Designing a minibinder for ribosomal protein uS9

The binder covers a face of small ribosomal subunit protein uS9 where beta strands expose hydrophobic side chains, bordered by arginines and lysines. Two helices of the 89-residue minibinder lie across this surface.

Target sequence: MVEKNTYFIGVGRRKTAVATVKLTSGNGVIVIDGKPIEERFTRVQERNVILNPMMVTDTMGKYNAVIKVLGGGVAGQSGAIAHGIARALEKSDDKLRATLKSNGLLTRDDRTKERKKPGLKRARKAPQYTKR

Starting binder: QEEHENEERADRIIDLFERIADVLQRLLNRNQGSEDEEEVKKVYDFHVELAYKFAKTLEDGDFTPEKYREFKSVLEKLLKMLEEEEKNQ

Folding the sequences together gives this model.
Amino acid sequence: MVEKNTYFIGVGRRKTAVATVKLTSGNGVIVIDGKPIEERFTRVQERNVILNPMMVTDTMGKYNAVIKVLGGGVAGQSGAIAHGIARALEKSDDKLRATLKSNGLLTRDDRTKERKKPGLKRARKAPQYTKR
Amino acid sequence: QEEHENEERADRIIDLFERIADVLQRLLNRNQGSEDEEEVKKVYDFHVELAYKFAKTLEDGDFTPEKYREFKSVLEKLLKMLEEEEKNQ
Repeated sequence: MVEKNTYFIGVGRRKTAVATVKLTSGNGVIVIDGKPIEERFTRVQERNVILNPMMVTDTMGKYNAVIKVLGGGVAGQSGAIAHGIARALEKSDDKLRATLKSNGLLTRDDRTKERKKPGLKRARKAPQYTKR
Repeated sequence: QEEHENEERADRIIDLFERIADVLQRLLNRNQGSEDEEEVKKVYDFHVELAYKFAKTLEDGDFTPEKYREFKSVLEKLLKMLEEEEKNQ
């Protein structure tokens, strides 16, 4: 019988925050660091960020989640958790990937927007004299 | 400069965590209700503990190239061990 719970596991990161997410089929119980989500993240904005992957995929109330998160501030932690949930959801149902991608929920962070190669800094400030 | 290289290193560490999570997911599912379930859960807990240590290292500003090599070594060893276990099941 399929009464056993299938696990879907995701890891998320936002800035210095890292979250590990374990989803199982269930009725929407979300526990973060041993506490219900409403106790661990007391502000609605935080919970909306965390729950966004489930809201946009219409999977609210279909999974229980056991989550650990560390590092960063509240915004980083909320983002890391959302990223981890999105990764786990993608593994649970391939059809969810497009929705998660279109909502930007499979992107780990936005670090790449500001990425620079080392070494070009000198060229910007003091151009090499080349009289050829 | 070194900060950009360090972010790339952190990304590589997260990639390793994600690969480990994939294998752990499959092992946890295969071993539900078996005698091995507790051992696989312990490995999952160890993986969570490593993620905790990694996040702390990032937060404390201690993610040096030496720390990167240490995390990479431990995570690669864990990944190989899990992949071998998966092949044997």

Each variant makes one mutation in the current lead, initially the starting binder, and is compared with it. All structures and outcomes reflect how a computational model sees the interface, and none is a laboratory measurement.

1. What does A10Q do in the binder's first helix? Prediction: it underperforms in silico. Alanine only grazes target R13, whereas glutamine rests against it and forms a hydrogen bond. However, binder E7 loses its salt bridge to that arginine, so the new contact may displace a more useful one.

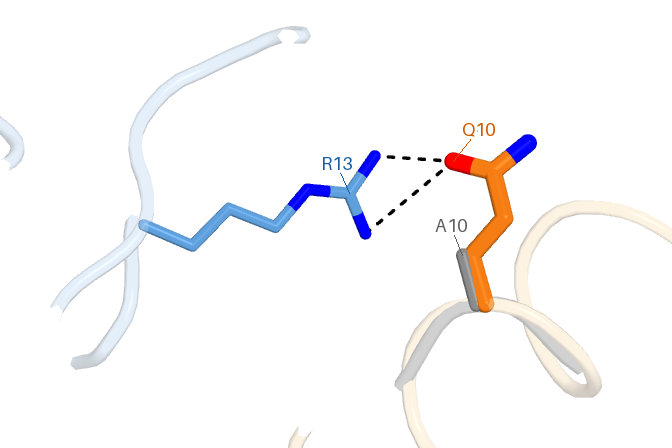
A10Q beside target R13, with the old side chain in gray, the new one in orange and the target in blue. Dashes in these pictures mark polar contacts in a single prediction; the text counts only contacts that most of the models share.

2. How does Y44Q fare in the second helix? Prediction: it is expected to reduce affinity sharply. Tyrosine lies against target I9 and K22, while glutamine keeps only I9. A flexible, polar amide probably covers these strands less well than a broad aromatic ring.

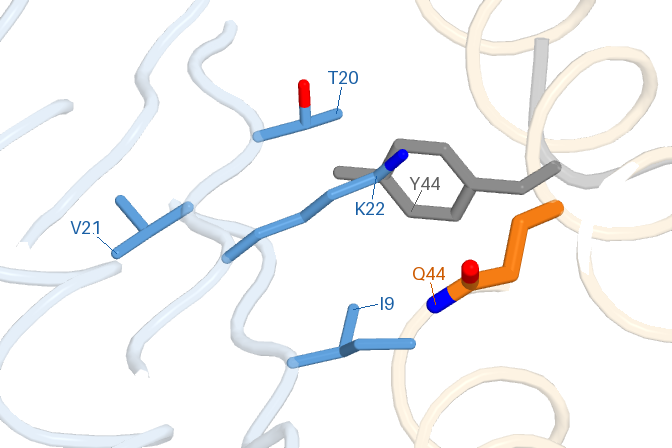
Y44Q with target I9, T20, V21 and K22.

3. What about V48L, one turn along? Prediction: the variant is modelled to bind far worse. Valine sits against target T20 and K68; with leucine, the K68 contact disappears and the binder shifts. Both are hydrophobic, which suggests that size and shape matter here.

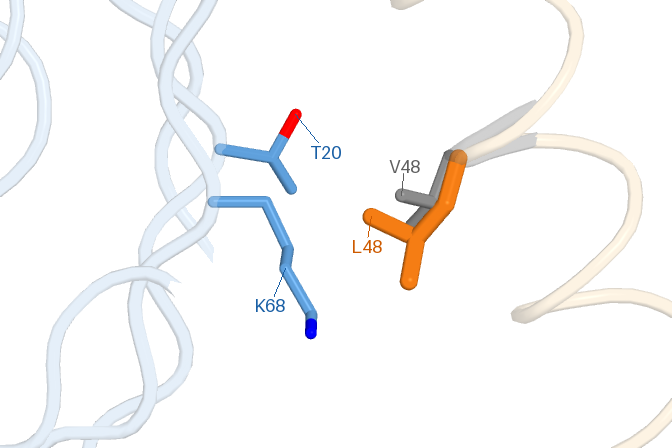
V48L near target T20 and K68, with the old binder overlaid on the new pose.

4. What follows from L58K, farther along the second helix? Prediction: it underperforms by a wide margin in silico. Both side chains contact T16 in a target loop, but lysine brings a positive charge close to target R13. Repulsion plausibly adds to the cost of losing leucine's fit.

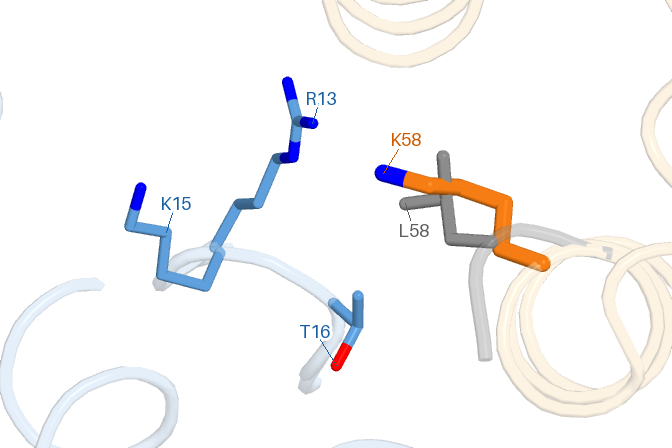
L58K with target R13, K15 and T16.

5. How does V48P compare? Prediction: a large drop in affinity is expected. Proline keeps target T20 but exchanges K68 for I9, and the binder shifts. Binder Y44 and E59 gain contacts with target Y7 and L70, respectively, while binder Q25 loses its hold on target Y7 and I9. Proline lacks the backbone hydrogen that helices rely on, so distortion may contribute.

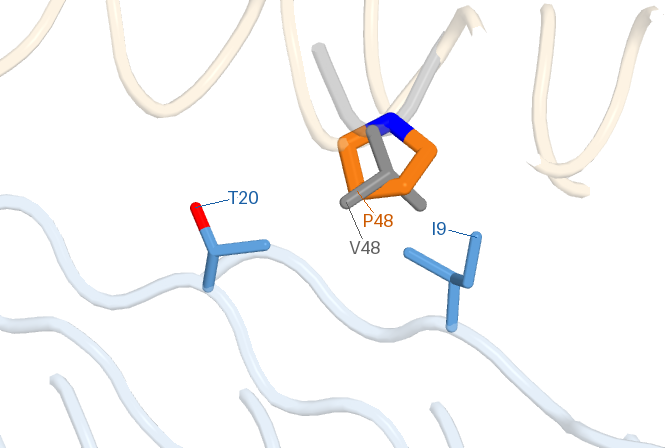
V48P near target I9 and T20, with the old binder overlaid on the new pose.

6. What is the effect of E8W in the first helix? Prediction: computed binding is about the same. Glutamate has no stable target partner, and tryptophan merely brushes target R115, apparently too little to matter. The starting binder remains the current lead.

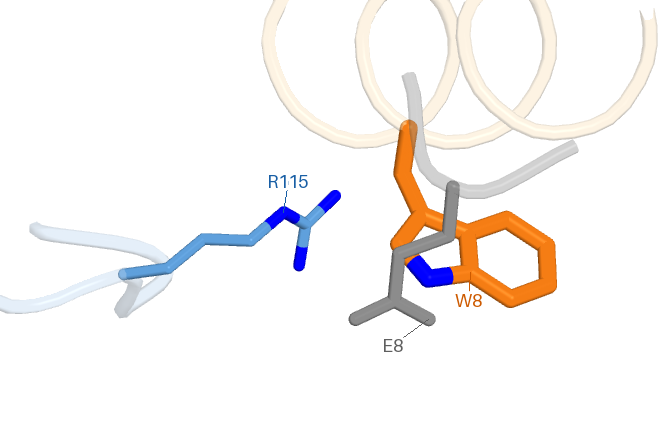
E8W with target R115.

7. What happens when E18D shortens an acidic side chain in the first helix? Prediction: the variant outperforms in silico and becomes the current lead. Glutamate lies against target V11 and R87, forming a salt bridge with the latter. Aspartate still touches R87, hydrogen-bonds to the V11 backbone, and engages target K91 through a salt bridge and a hydrogen bond from its own backbone. Binder D15 gains a salt bridge to R87, while binder D22 loses its bridge to K91 and binder Q25 leaves target Y7. The shorter acid seems to allow a better arrangement of charges.

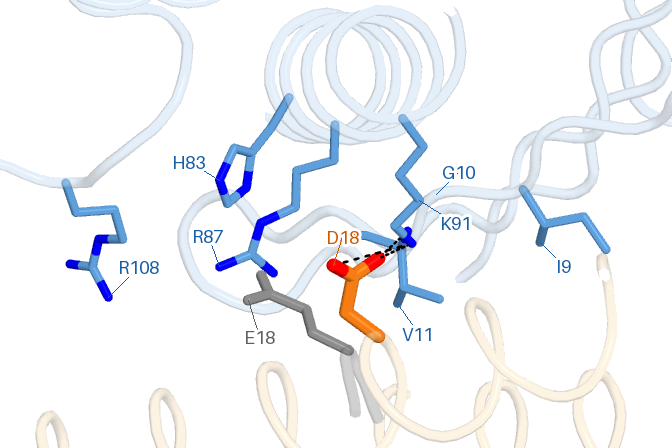
E18D among target residues including V11, R87, K91 and R108.

8. With D18 in place, what does N29I do late in the first helix? Prediction: it is expected to reduce affinity. Asparagine touches target T6 and Y7 and hydrogen-bonds to the Y7 backbone. Isoleucine keeps only the packing against Y7, and the missing bond is a likely cost. Binder Q25 regains target Y7, but binder Q32 and Y44 lose contact with target Y7 and K22, respectively.

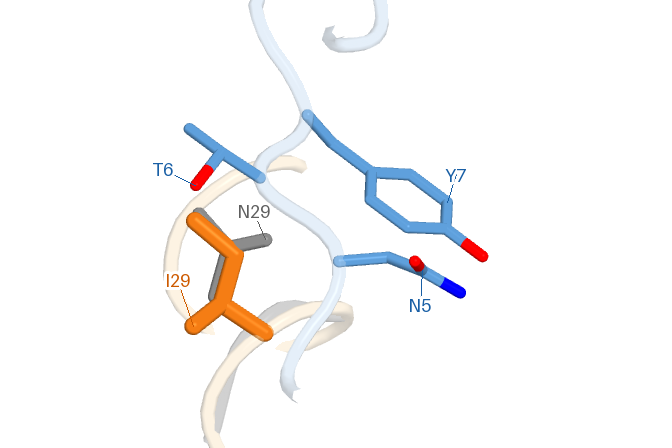
N29I near target N5, T6 and Y7, with the old binder overlaid on the new pose.

9. How does Y52R fare in the second helix? Prediction: it roughly matches the current lead in silico. Both residues rest on target L70, so arginine's carbon chain may stand in for the ring.

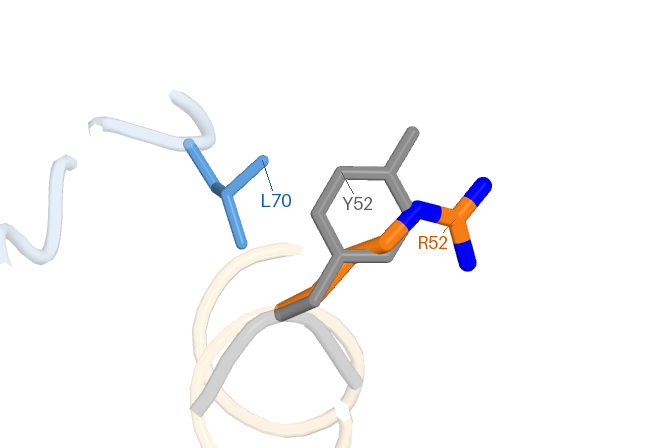
Y52R with target L70.

10. What comes of Q25A in the first helix? Prediction: the variant is modelled to bind better and becomes the current lead. Glutamine contacts target F8, I9 and K91 and hydrogen-bonds to the I9 backbone. Alanine retains only the packing against I9, and binder Y44 loses target K22. These losses do not explain the gain, though alanine's strong preference for helices may contribute.

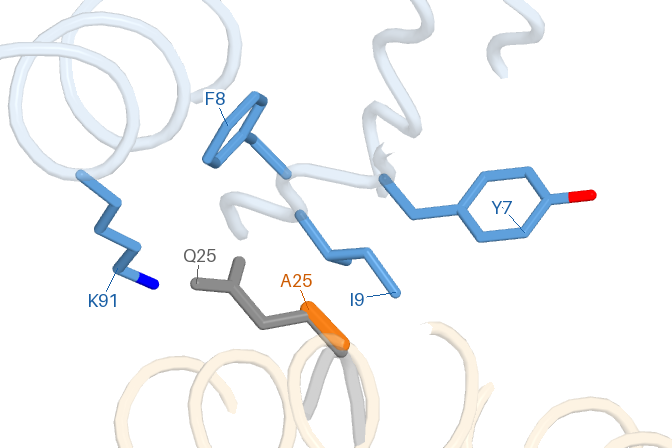
Q25A with target Y7, F8, I9 and K91.

11. With D18 and A25 carried forward, what does E7D do early in the first helix? Prediction: expected affinity is essentially unchanged. Glutamate forms salt bridges with target R13 and R108. Aspartate keeps the R13 bridge and adds a hydrogen bond to it from its own backbone, while binder A10 settles against R13. These gains may offset the loss of R108.

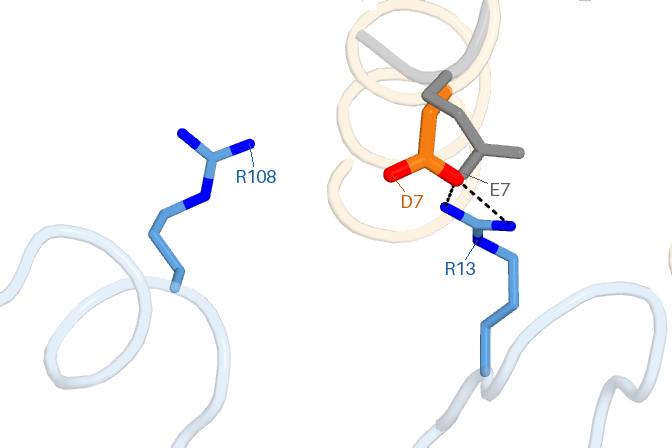
E7D with target R13 and R108.

12. What about A21G, midway along that helix? Prediction: it performs comparably in silico. Alanine's contact with target I9 fades to a light touch with glycine, while binder A25 picks up target F8, perhaps compensating.

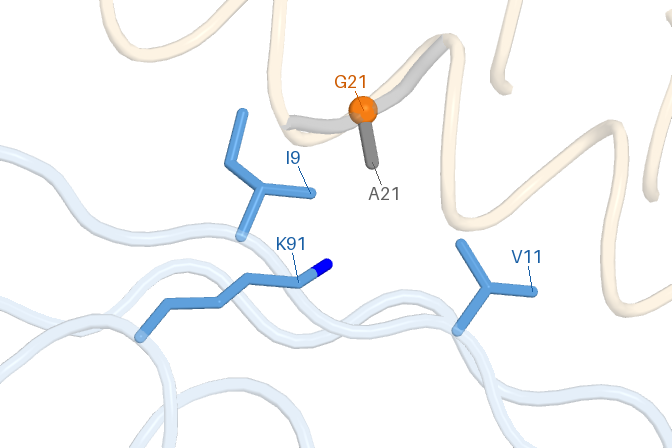
A21G with target I9, V11 and K91.

13. How does the neighboring mutation D22E compare? Prediction: no clear change in affinity is expected. Either acid lies against target K91, and the extra length brings no new partner.

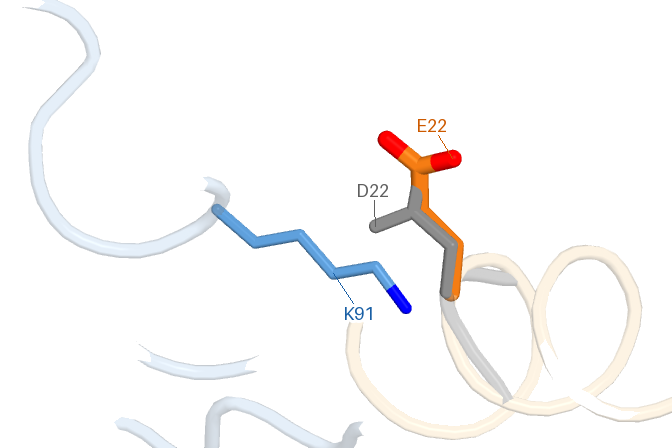
D22E with target K91.

14. What happens when E8R reverses a charge? Prediction: computed binding stays level. Neither side chain makes lasting contact with the target, consistent with a position outside the working interface.

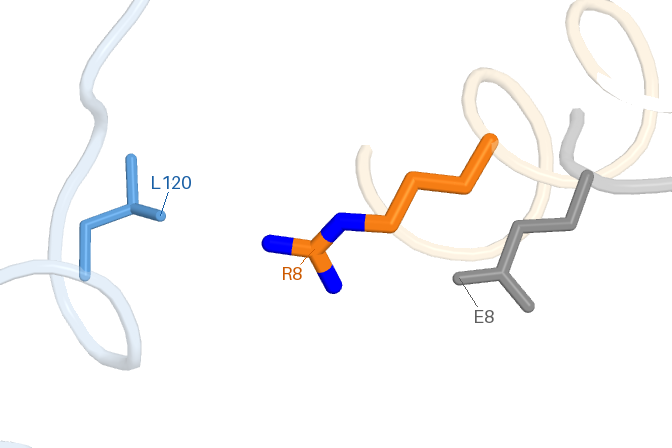
E8R with target L120.

15. What does D22S do? Prediction: it is on a par with the current lead in silico. Serine replaces aspartate's packing against target K91 with a hydrogen bond. A negative charge here appears dispensable, possibly because binder D18 already pairs with that lysine.

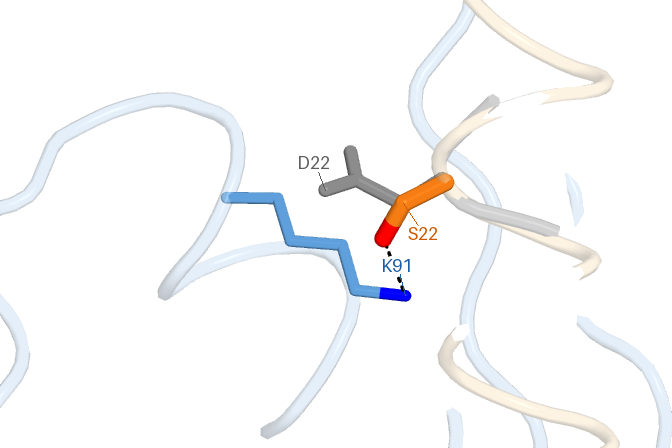
D22S with target K91.

16. How does L58I fare? Prediction: the variant is modelled to bind worse. Both isomers contact target T16, so the contacts alone offer no explanation. Isoleucine branches closer to the backbone and may suit the helix or the target loop less well.

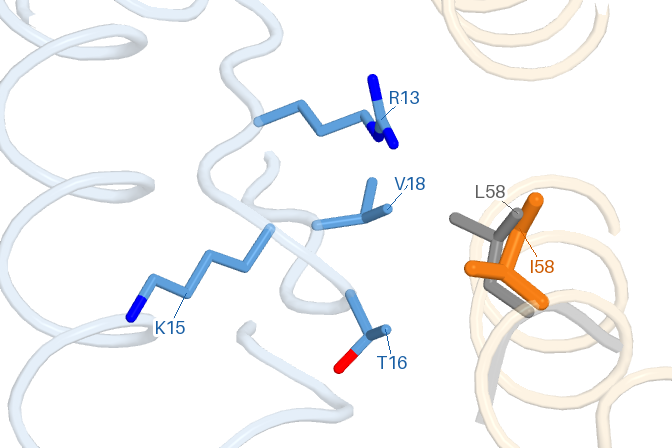
L58I with target R13, K15, T16 and V18.

17. What follows from V48A? Prediction: it underperforms in silico. Valine's packing against target T20 and K68 dwindles to a glancing contact with K68, and binder E7 loses its salt bridge to target R108. Alanine, leucine and proline all weaken or lose the K68 contact, suggesting that valine fits this site particularly well.

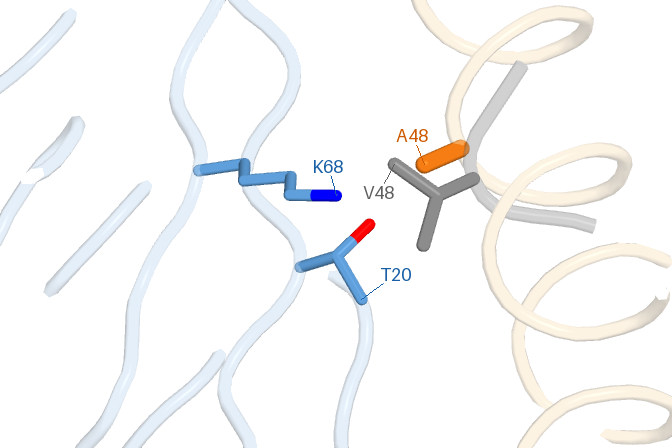
V48A with target T20 and K68.

The best design overall carries E18D/Q25A. It is predicted to bind far better than the starting binder, and its interface is modelled with confidence.

Final binder: QEEHENEERADRIIDLFDRIADVLARLLNRNQGSEDEEEVKKVYDFHVELAYKFAKTLEDGDFTPEKYREFKSVLEKLLKMLEEEEKNQ

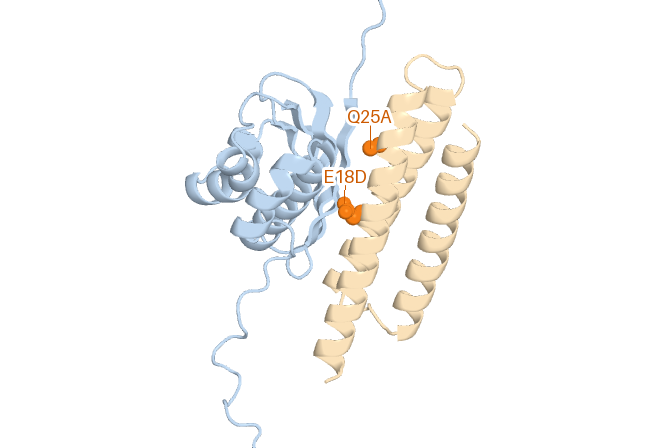
The final complex, with the target in pale blue, the binder in pale orange and the side chains changed by E18D/Q25A as orange spheres.

Against this target, the predictions favor acidic side chains along the basic border and close packing over the strands. Binder E7 and D11 pair with target R13 and R108, while binder D15 and D18 serve target R87 and K91, with aspartate preferred to glutamate at 18. Binder I14, F17, L28, F54 and A55 cover hydrophobic target residues, though no variant tests them, or D11 and D15.

Elsewhere on the binder, the predictions favor small alanine at 25, a hydrogen-bonding asparagine at 29, aromatic tyrosine at 44, compact valine at 48 and leucine at 58. Positions 7, 8, 21, 22 and 52 tolerate the replacements tried. The predictions argue against glutamine at 10, isoleucine at 29 or 58 and alanine at 48, and most strongly against glutamine at 44, leucine or proline at 48, and lysine at 58 beside target R13.